The target is a STAS domain-containing protein from an unclassified Streptomyces, and the sequence may cover just one domain. Its site is a patch of helices and adjoining loops, approached here by a 117-residue nanobody.

Target sequence: MSRSEGAGEAVVTRPRAAGSVWVIALRGEFDFESSPGVDEAITQALRTDSSPIVFDVTEVGFCDSQLLGSLLRAARERHAGLIGAGSLMRRLTEVTGTGHLLVHYADLDSACAALADGPQRG

Starting nanobody: QVQLQESGGGLVQPGGSLRLSCAASGSISGGYLMGWYRQAPGKQREPVAISLGGGDTYYAEPVKGRFTISRDNAQNKVYLQMNSLKPEDTAVYYCWLFELRTLDSSWGQGTQVTVSS

Computed backbone of the complex, before any changes:
Amino acid sequence: MSRSEGAGEAVVTRPRAAGSVWVIALRGEFDFESSPGVDEAITQALRTDSSPIVFDVTEVGFCDSQLLGSLLRAARERHAGLIGAGSLMRRLTEVTGTGHLLVHYADLDSACAALADGPQRG
Amino acid sequence: QVQLQESGGGLVQPGGSLRLSCAASGSISGGYLMGWYRQAPGKQREPVAISLGGGDTYYAEPVKGRFTISRDNAQNKVYLQMNSLKPEDTAVYYCWLFELRTLDSSWGQGTQVTVSS
Repeated sequence: MSRSEGAGEAVVTRPRAAGSVWVIALRGEFDFESSPGVDEAITQALRTDSSPIVFDVTEVGFCDSQLLGSLLRAARERHAGLIGAGSLMRRLTEVTGTGHLLVHYADLDSACAALADGPQRG
Repeated sequence: QVQLQESGGGLVQPGGSLRLSCAASGSISGGYLMGWYRQAPGKQREPVAISLGGGDTYYAEPVKGRFTISRDNAQNKVYLQMNSLKPEDTAVYYCWLFELRTLDSSWGQGTQVTVSS
């Protein structure tokens, strides 16, 4: 479990297997104090195998740009995707031009289908 | 209301260097990103380098290893060091600021960079 902040407690789950991907769920509000927990969950998935990672951000409220930084670092090591993004995360990937690295999927089933055969063509 | 002013553009030969500066003024509330976009003739405006905060940066693939973004929060400035410039880097470069709470972008007026023999 990641360390929480005062208002808007941040929670990061351990990676769980879902078909051919790891799912890491995030909830609450994220700032620089939340980053170690996110990085730890990512590292656990990376060390376990080469499976893609899906970040479930459905319950993320506010986040600073450090969360995006952590997710992008993971995306450099594995194919990665997002499910459940609200307006902030969608805008962040748009304005940073990173939507090709952190692809938005409608739901977990769609993400699993797209990522199931390893790296997908563009 | 945030106002952004770029400087440092100009004409340079291939392989040369330029350093762009951007000064931000006005009210900035909450967290924000700063960075640089560019727009070449006939093309869409595209991100070039983004300071994500906490020391993280993101660079578009064509500029990785050649461009470096840095930030001086005390003076509300952002810089783009551009090395090993190529003709394809020719564009108007825009300073950009994005406020996380409002999801609003602010833009500078742009500074021309021309890389030509």

Everything said here about structure and binding comes from computational prediction, not measurement. Numbering is sequential along each chain, not by an antibody scheme. Each mutant is compared with the working design, the best so far, which changes only when stated.

## Mutant 1

Problem: What does p.Arg101Met do in CDR3?

Solution: It is predicted to be severely damaging. Arg101 lies against target Phe62, whereas the mutant has no reliable pose. Methionine is similarly long but cannot stack a charged group on an aromatic ring, which may matter.

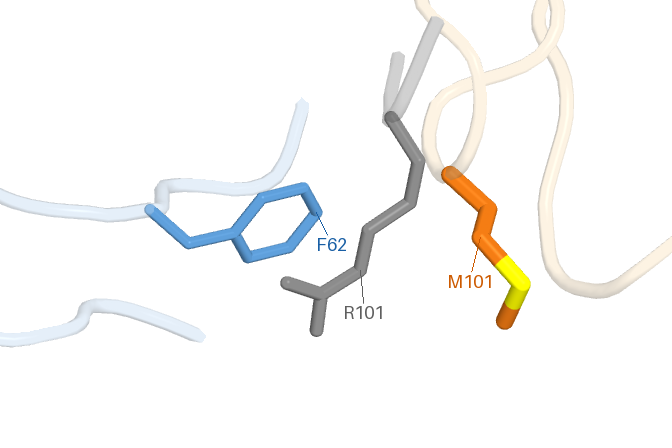
p.Arg101Met on the earlier pose beside target Phe62, with the old side chain gray, the new orange and target residues blue. Only one of the repeated predictions is pictured each time, with dashes for its possible hydrogen bonds; some don't hold up in repeat predictions, and the text doesn't count them.

## Mutant 2

Problem: How does p.Asp56Gln fare in CDR2?

Solution: The edit is predicted to be very damaging. Asp56 touches target Gly69 and forms a salt bridge with target Arg73. Neutral glutamine cannot pair charges, perhaps explaining why no convincing complex emerges.

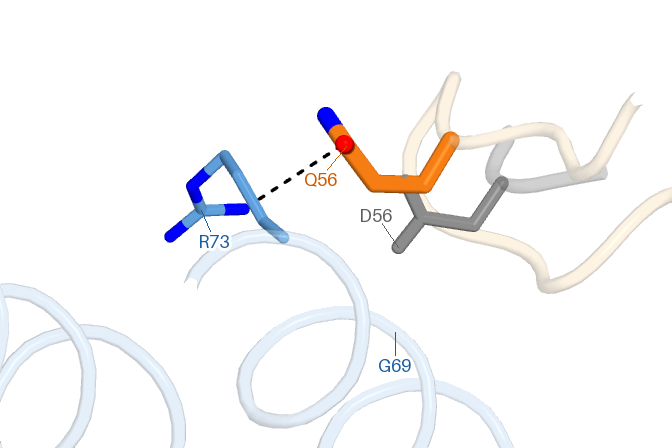
p.Asp56Gln with target Gly69 and Arg73.

## Mutant 3

Problem: What follows from p.Gly30Ser in CDR1?

Solution: It is predicted to be advantageous and enters the working design. Neither residue touches the target consistently, so contacts offer no explanation. Serine may restrain the loop.

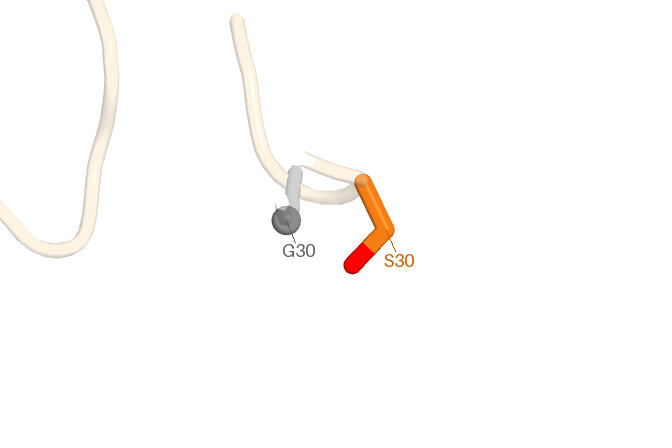
p.Gly30Ser, old binder overlaid on the new pose, with no target residue nearby.

## Mutant 4

Problem: What about p.Ser30Gly + p.Asp56Ser + p.Tyr58Phe?

Solution: Together they are predicted to be severely damaging, leaving the pose uncertain. They undo Ser30, remove the charge facing target Arg73, and strip the hydroxyl from CDR2's Tyr58, which rests on target Thr98 and Leu101. Blame cannot be apportioned.

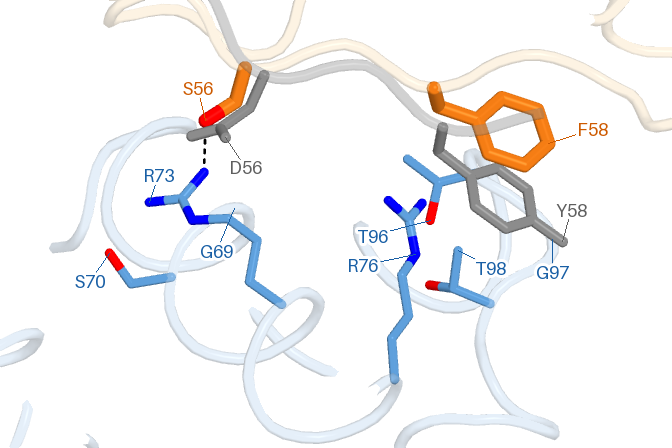
p.Asp56Ser + p.Tyr58Phe near target Arg73, Arg76 and Thr98.

## Mutant 5

Problem: Does p.Leu52Ile change anything in CDR2?

Solution: The swap is predicted to be damaging. Leu52 only grazes the target, while isoleucine packs against target Leu68, Leu72 and Thr96 and makes a backbone hydrogen bond to target Ser65. However, Asp56 loses its salt bridge and Thr57 its backbone bond to target Arg76, possibly outweighing the gains.

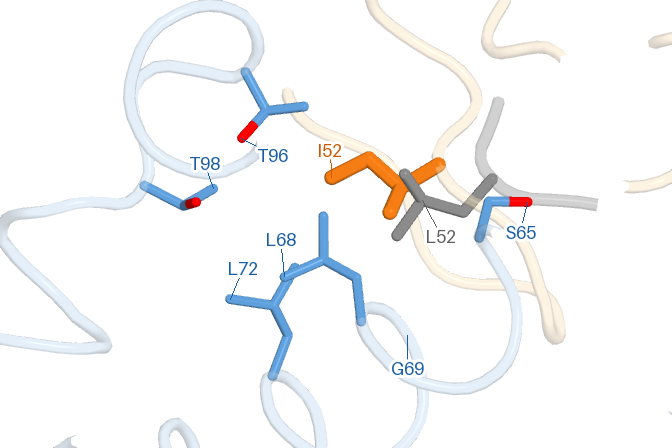
p.Leu52Ile among target Ser65, Leu68, Leu72 and Thr96.

## Mutant 6

Problem: How does p.Asp56Gln fare alongside Ser30?

Solution: It is predicted to be damaging. Glutamine keeps the contact with target Gly69, but the salt bridge disappears, as does Thr57's bond to target Arg76.

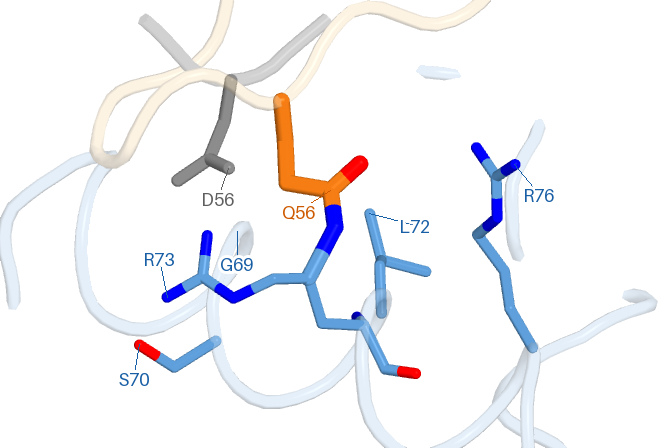
p.Asp56Gln near target Gly69, Arg73 and Arg76.

## Mutant 7

Problem: What results from p.Gly53Tyr + p.Phe98Ser + p.Leu100Ala?

Solution: This set is predicted to be highly damaging, and no dependable pose remains. In CDR3, Phe98 covers target Arg91, Leu92 and Val95, and Leu100 covers target Phe62, Asp64 and Leu92. Shrinking both probably sacrifices hydrophobic burial, while tyrosine may crowd target Ser65, which Gly53 skims.

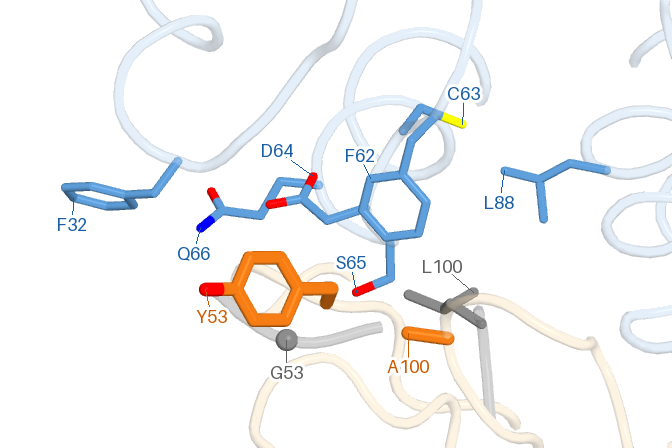
p.Gly53Tyr + p.Leu100Ala on the earlier pose, near target Phe62, Ser65 and Leu88.

## Mutant 8

Problem: What does p.Gly31Asn do in CDR1?

Solution: Predicted to be advantageous, it joins the working design. Glycine has no lasting contact, whereas asparagine reaches target Phe62. That added packing seems to outweigh losing Leu103's backbone bond to target Arg91.

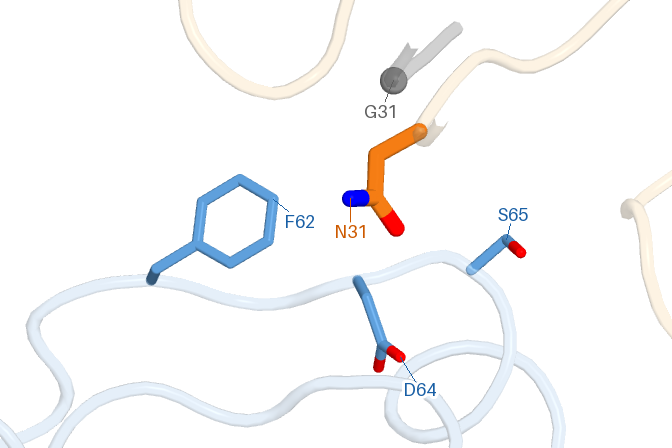
p.Gly31Asn beside target Phe62, Asp64 and Ser65.

## Mutant 9

Problem: How does CDR2 respond to p.Ile50Asn + p.Gly53Ile + p.Gly54Pro?

Solution: The trio is predicted to be severely damaging. Asn50 keeps isoleucine's contact with target Thr96 and adds a bond to its backbone. Ile53 meets target Gln66, which position 54 no longer brushes. These contacts hardly explain the drop, though replacing both glycines may strain the turn.

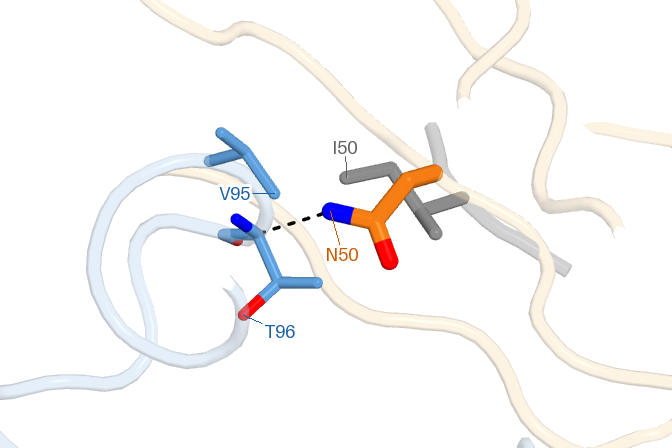
p.Ile50Asn with target Val95 and Thr96.

## Mutant 10

Problem: What comes of p.Tyr32Met + p.Leu52Tyr + p.Arg101Gly?

Solution: They are predicted to be very damaging, and the nanobody finds no settled position. Tyr32 has no stable contact to lose, but a larger ring replaces Leu52 against target Leu68. Glycine also removes the side chain that touches target Phe62 and now pairs with target Glu29.

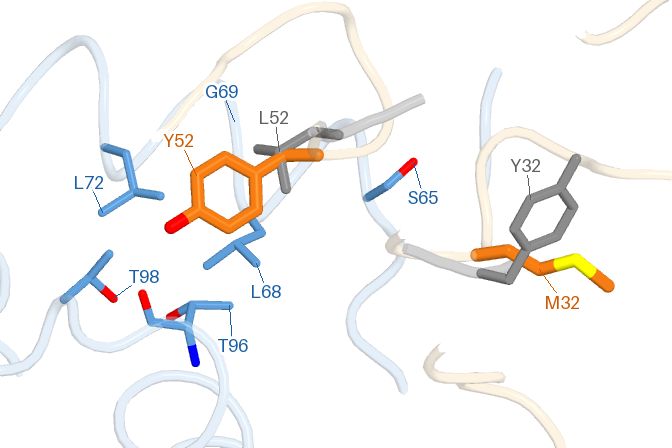
p.Tyr32Met + p.Leu52Tyr on the earlier pose, near target Leu68 and Leu72.

## Mutant 11

Problem: And p.Leu33Phe + p.Leu52Arg + p.Arg101Ala?

Solution: These are predicted to be severely damaging, with no trustworthy pose. Phenylalanine adds bulk where CDR1's Leu33 meets target Ser65, arginine brings charge toward hydrophobic target Leu68, and alanine removes Arg101's reach. Any could contribute.

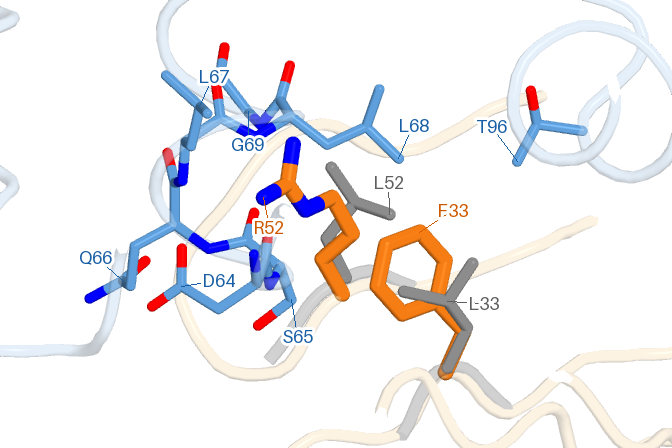
p.Leu33Phe + p.Leu52Arg on the earlier pose, near target Ser65 and Leu68.

## Mutant 12

Problem: What does p.Leu52Ile do with Asn31 present?

Solution: It is predicted to be damaging. Isoleucine retains target Leu68 and adds target Leu72, so the contacts leave this result unexplained.

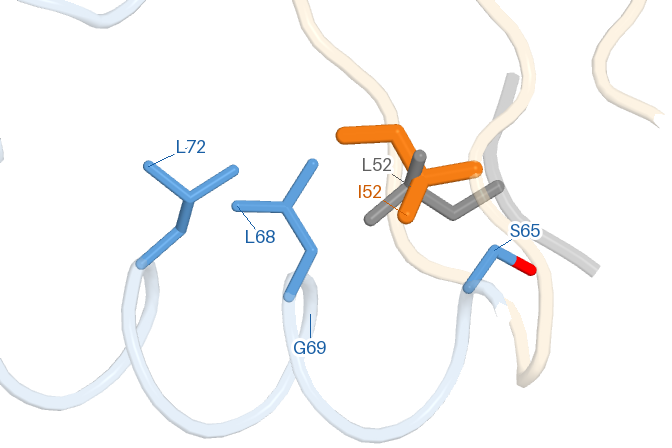
p.Leu52Ile with target Leu68 and Leu72.

## Mutant 13

Problem: How does p.Asp56Gln fare with Asn31 present?

Solution: Here too it is predicted to be damaging. Glutamine lies along target Gly69 and Arg73 and hydrogen-bonds to target Arg76, apparently too little to repay the lost salt bridge.

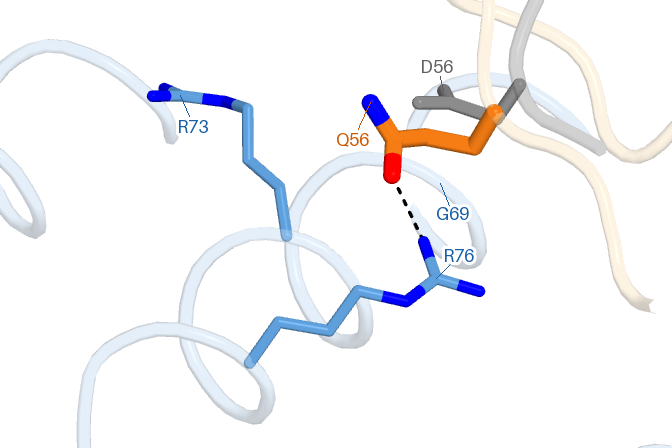
p.Asp56Gln with target Gly69, Arg73 and Arg76.

## Mutant 14

Problem: What is the effect of p.Tyr58Leu?

Solution: It is predicted to be tolerated, leaving the working design unchanged. Tyrosine touches target Leu72, Arg76 and Leu101; leucine keeps the first and shifts to target Thr96 and Thr98. Leu103 also regains its bond to target Arg91. The ring seems dispensable.

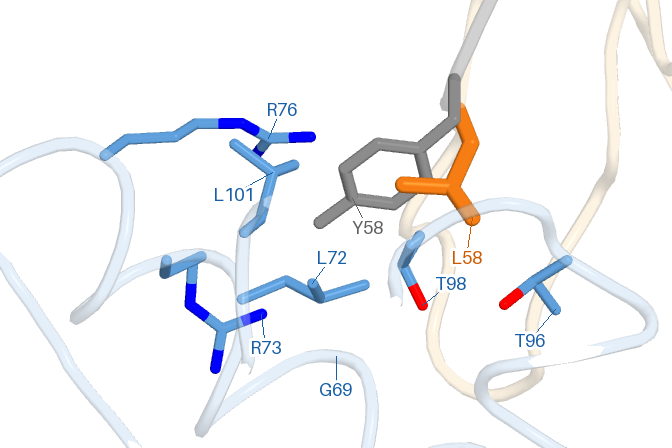
p.Tyr58Leu among target Leu72, Arg76, Thr96 and Thr98.

## Mutant 15

Problem: What happens with p.Leu52Ile + p.Asp56Gln + p.Tyr58Gln?

Solution: The combination is predicted to be advantageous and becomes the working design. Ile52 contacts target Leu68 and Thr96. Gln56 and Gln58 both hydrogen-bond to target Arg76, and Gln58 also touches target Thr98 and bonds to the backbone of target Gly97.

The first two edits each hurt alone, so this polar network may compensate for the missing salt bridge. Gln58 is never tested separately, so the credit stays shared.

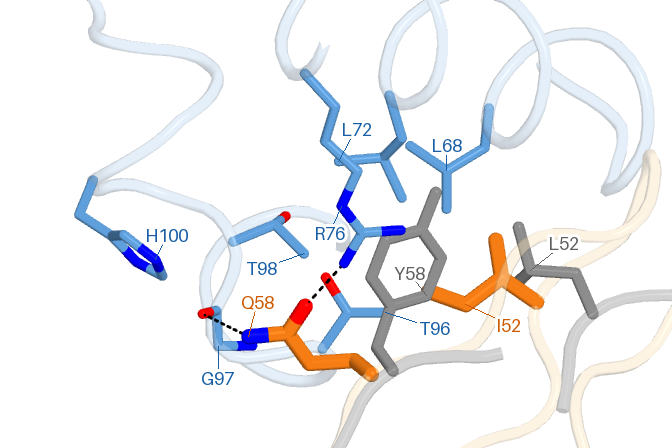
p.Leu52Ile + p.Tyr58Gln near target Leu68, Arg76, Thr96 and Gly97.

## Mutant 16

Problem: What does p.Gln56Trp + p.Arg101Val + p.Ser105Trp produce?

Solution: The result is predicted to be highly damaging, without a credible pose. Gln56's amide beside target Arg76 goes, as does Arg101's reach to target Phe62 and Glu29. Tryptophan may also crowd target Arg91, which CDR3's Ser105 lightly touches.

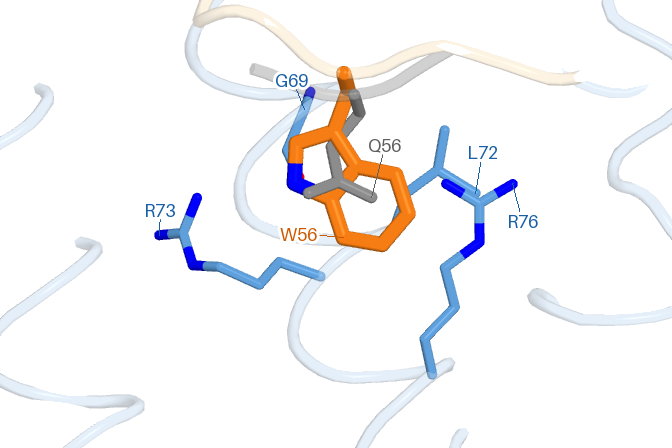
p.Gln56Trp on the earlier pose, near target Arg73 and Arg76.

## Mutant 17

Problem: How does p.Ile52Phe compare?

Solution: Phenylalanine is predicted to be damaging. It keeps target Leu68 and Thr96 and adds target Leu72. Gly53 gains a backbone bond to target Ser65, but Gln58 loses its bond to target Gly97, suggesting that the ring shifts CDR2.

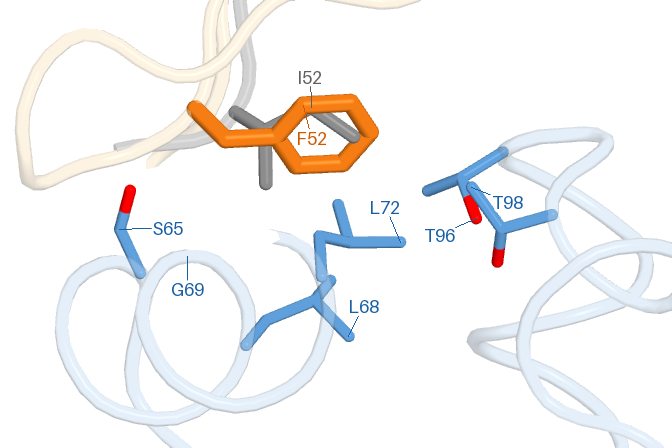
p.Ile52Phe among target Leu68, Leu72 and Thr96.

## Mutant 18

Problem: What follows from p.Trp96Phe + p.Glu99Gln + p.Asp104Arg in CDR3?

Solution: These edits are predicted to be advantageous and are carried forward. Phe96 rests on target Val95 as tryptophan did, while positions 99 and 104 make no persistent contact before or after. Ile52 gains packing and a backbone bond at target Ser65, and Leu100 reaches target Leu88. The Gln58 bond to target Gly97 and the Arg101 salt bridge both vanish. The interface may settle differently, but no single edit can be credited.

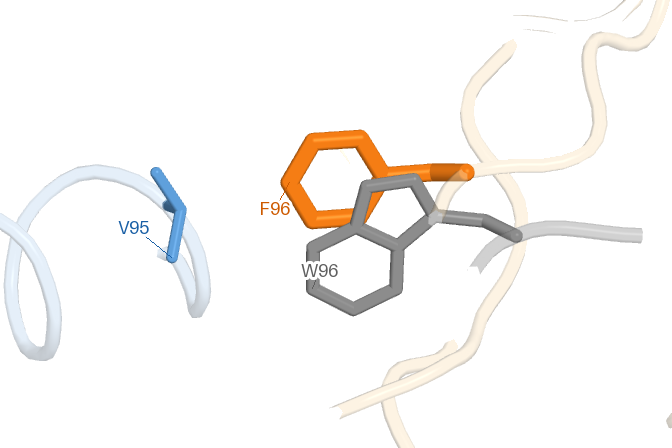
p.Trp96Phe against target Val95.

## Mutant 19

Problem: What does p.Ile52Asn do?

Solution: It is predicted to be severely damaging. Asparagine hydrogen-bonds to target Ser65 but abandons target Leu68 and Thr96, and Gln56 slips from target Arg73 and Arg76 toward target Gln66. Hydrophobic packing here probably helps position CDR2.

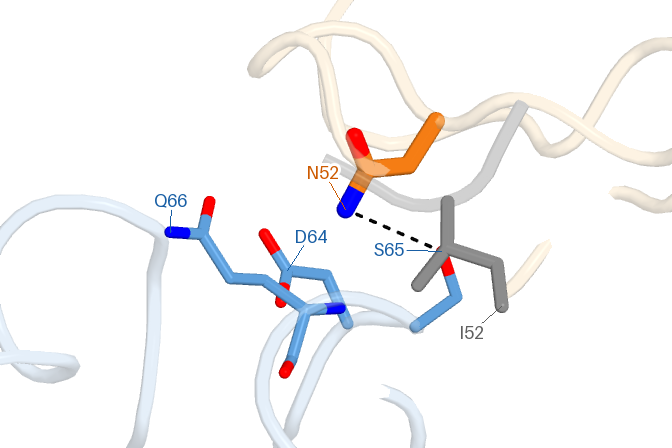
p.Ile52Asn, old binder overlaid on the new pose, near target Asp64, Ser65 and Gln66.

## What the target wants

The best design is mutant 18, predicted to bind far better than the start, with a confidently modelled interface.

Final sequence: QVQLQESGGGLVQPGGSLRLSCAASGSISSNYLMGWYRQAPGKQREPVAISIGGGQTQYAEPVKGRFTISRDNAQNKVYLQMNSLKPEDTAVYYCFLFQLRTLRSSWGQGTQVTVSS

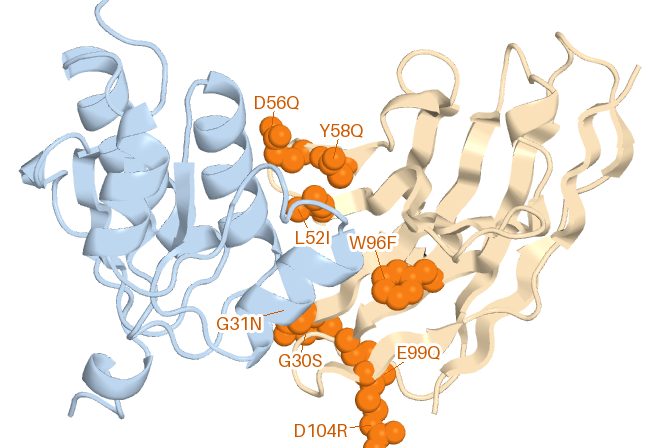
The final complex, target pale blue and binder pale orange, with side chains differing from the start as orange spheres.

The predictions favor hydrophobic CDR3 side chains, Phe96, Phe98, Leu100 and Leu103, over target Leu88, Leu92 and Val95. Binder Asn31 and Arg101 flank target Phe62, with Ser30 helping without direct contact. Framework Tyr37 bonds to the backbone of target Val95, and binder Leu103 and Ser105 bond to target Arg91.

In CDR2, they favor medium-sized aliphatic residues at 50 and 52, against target Thr96 and Leu68. Target Arg73 and Arg76 suit polar partners: Asp56, or preferably Gln56 together with Gln58 and Ile52.

The models discourage replacing binder Arg101, putting a polar or aromatic residue at 52, and neutralizing Asp56 alone. Shrinking Phe98 and Leu100 or replacing Gly53 and Gly54 also looks risky, though those edits appear only in combinations.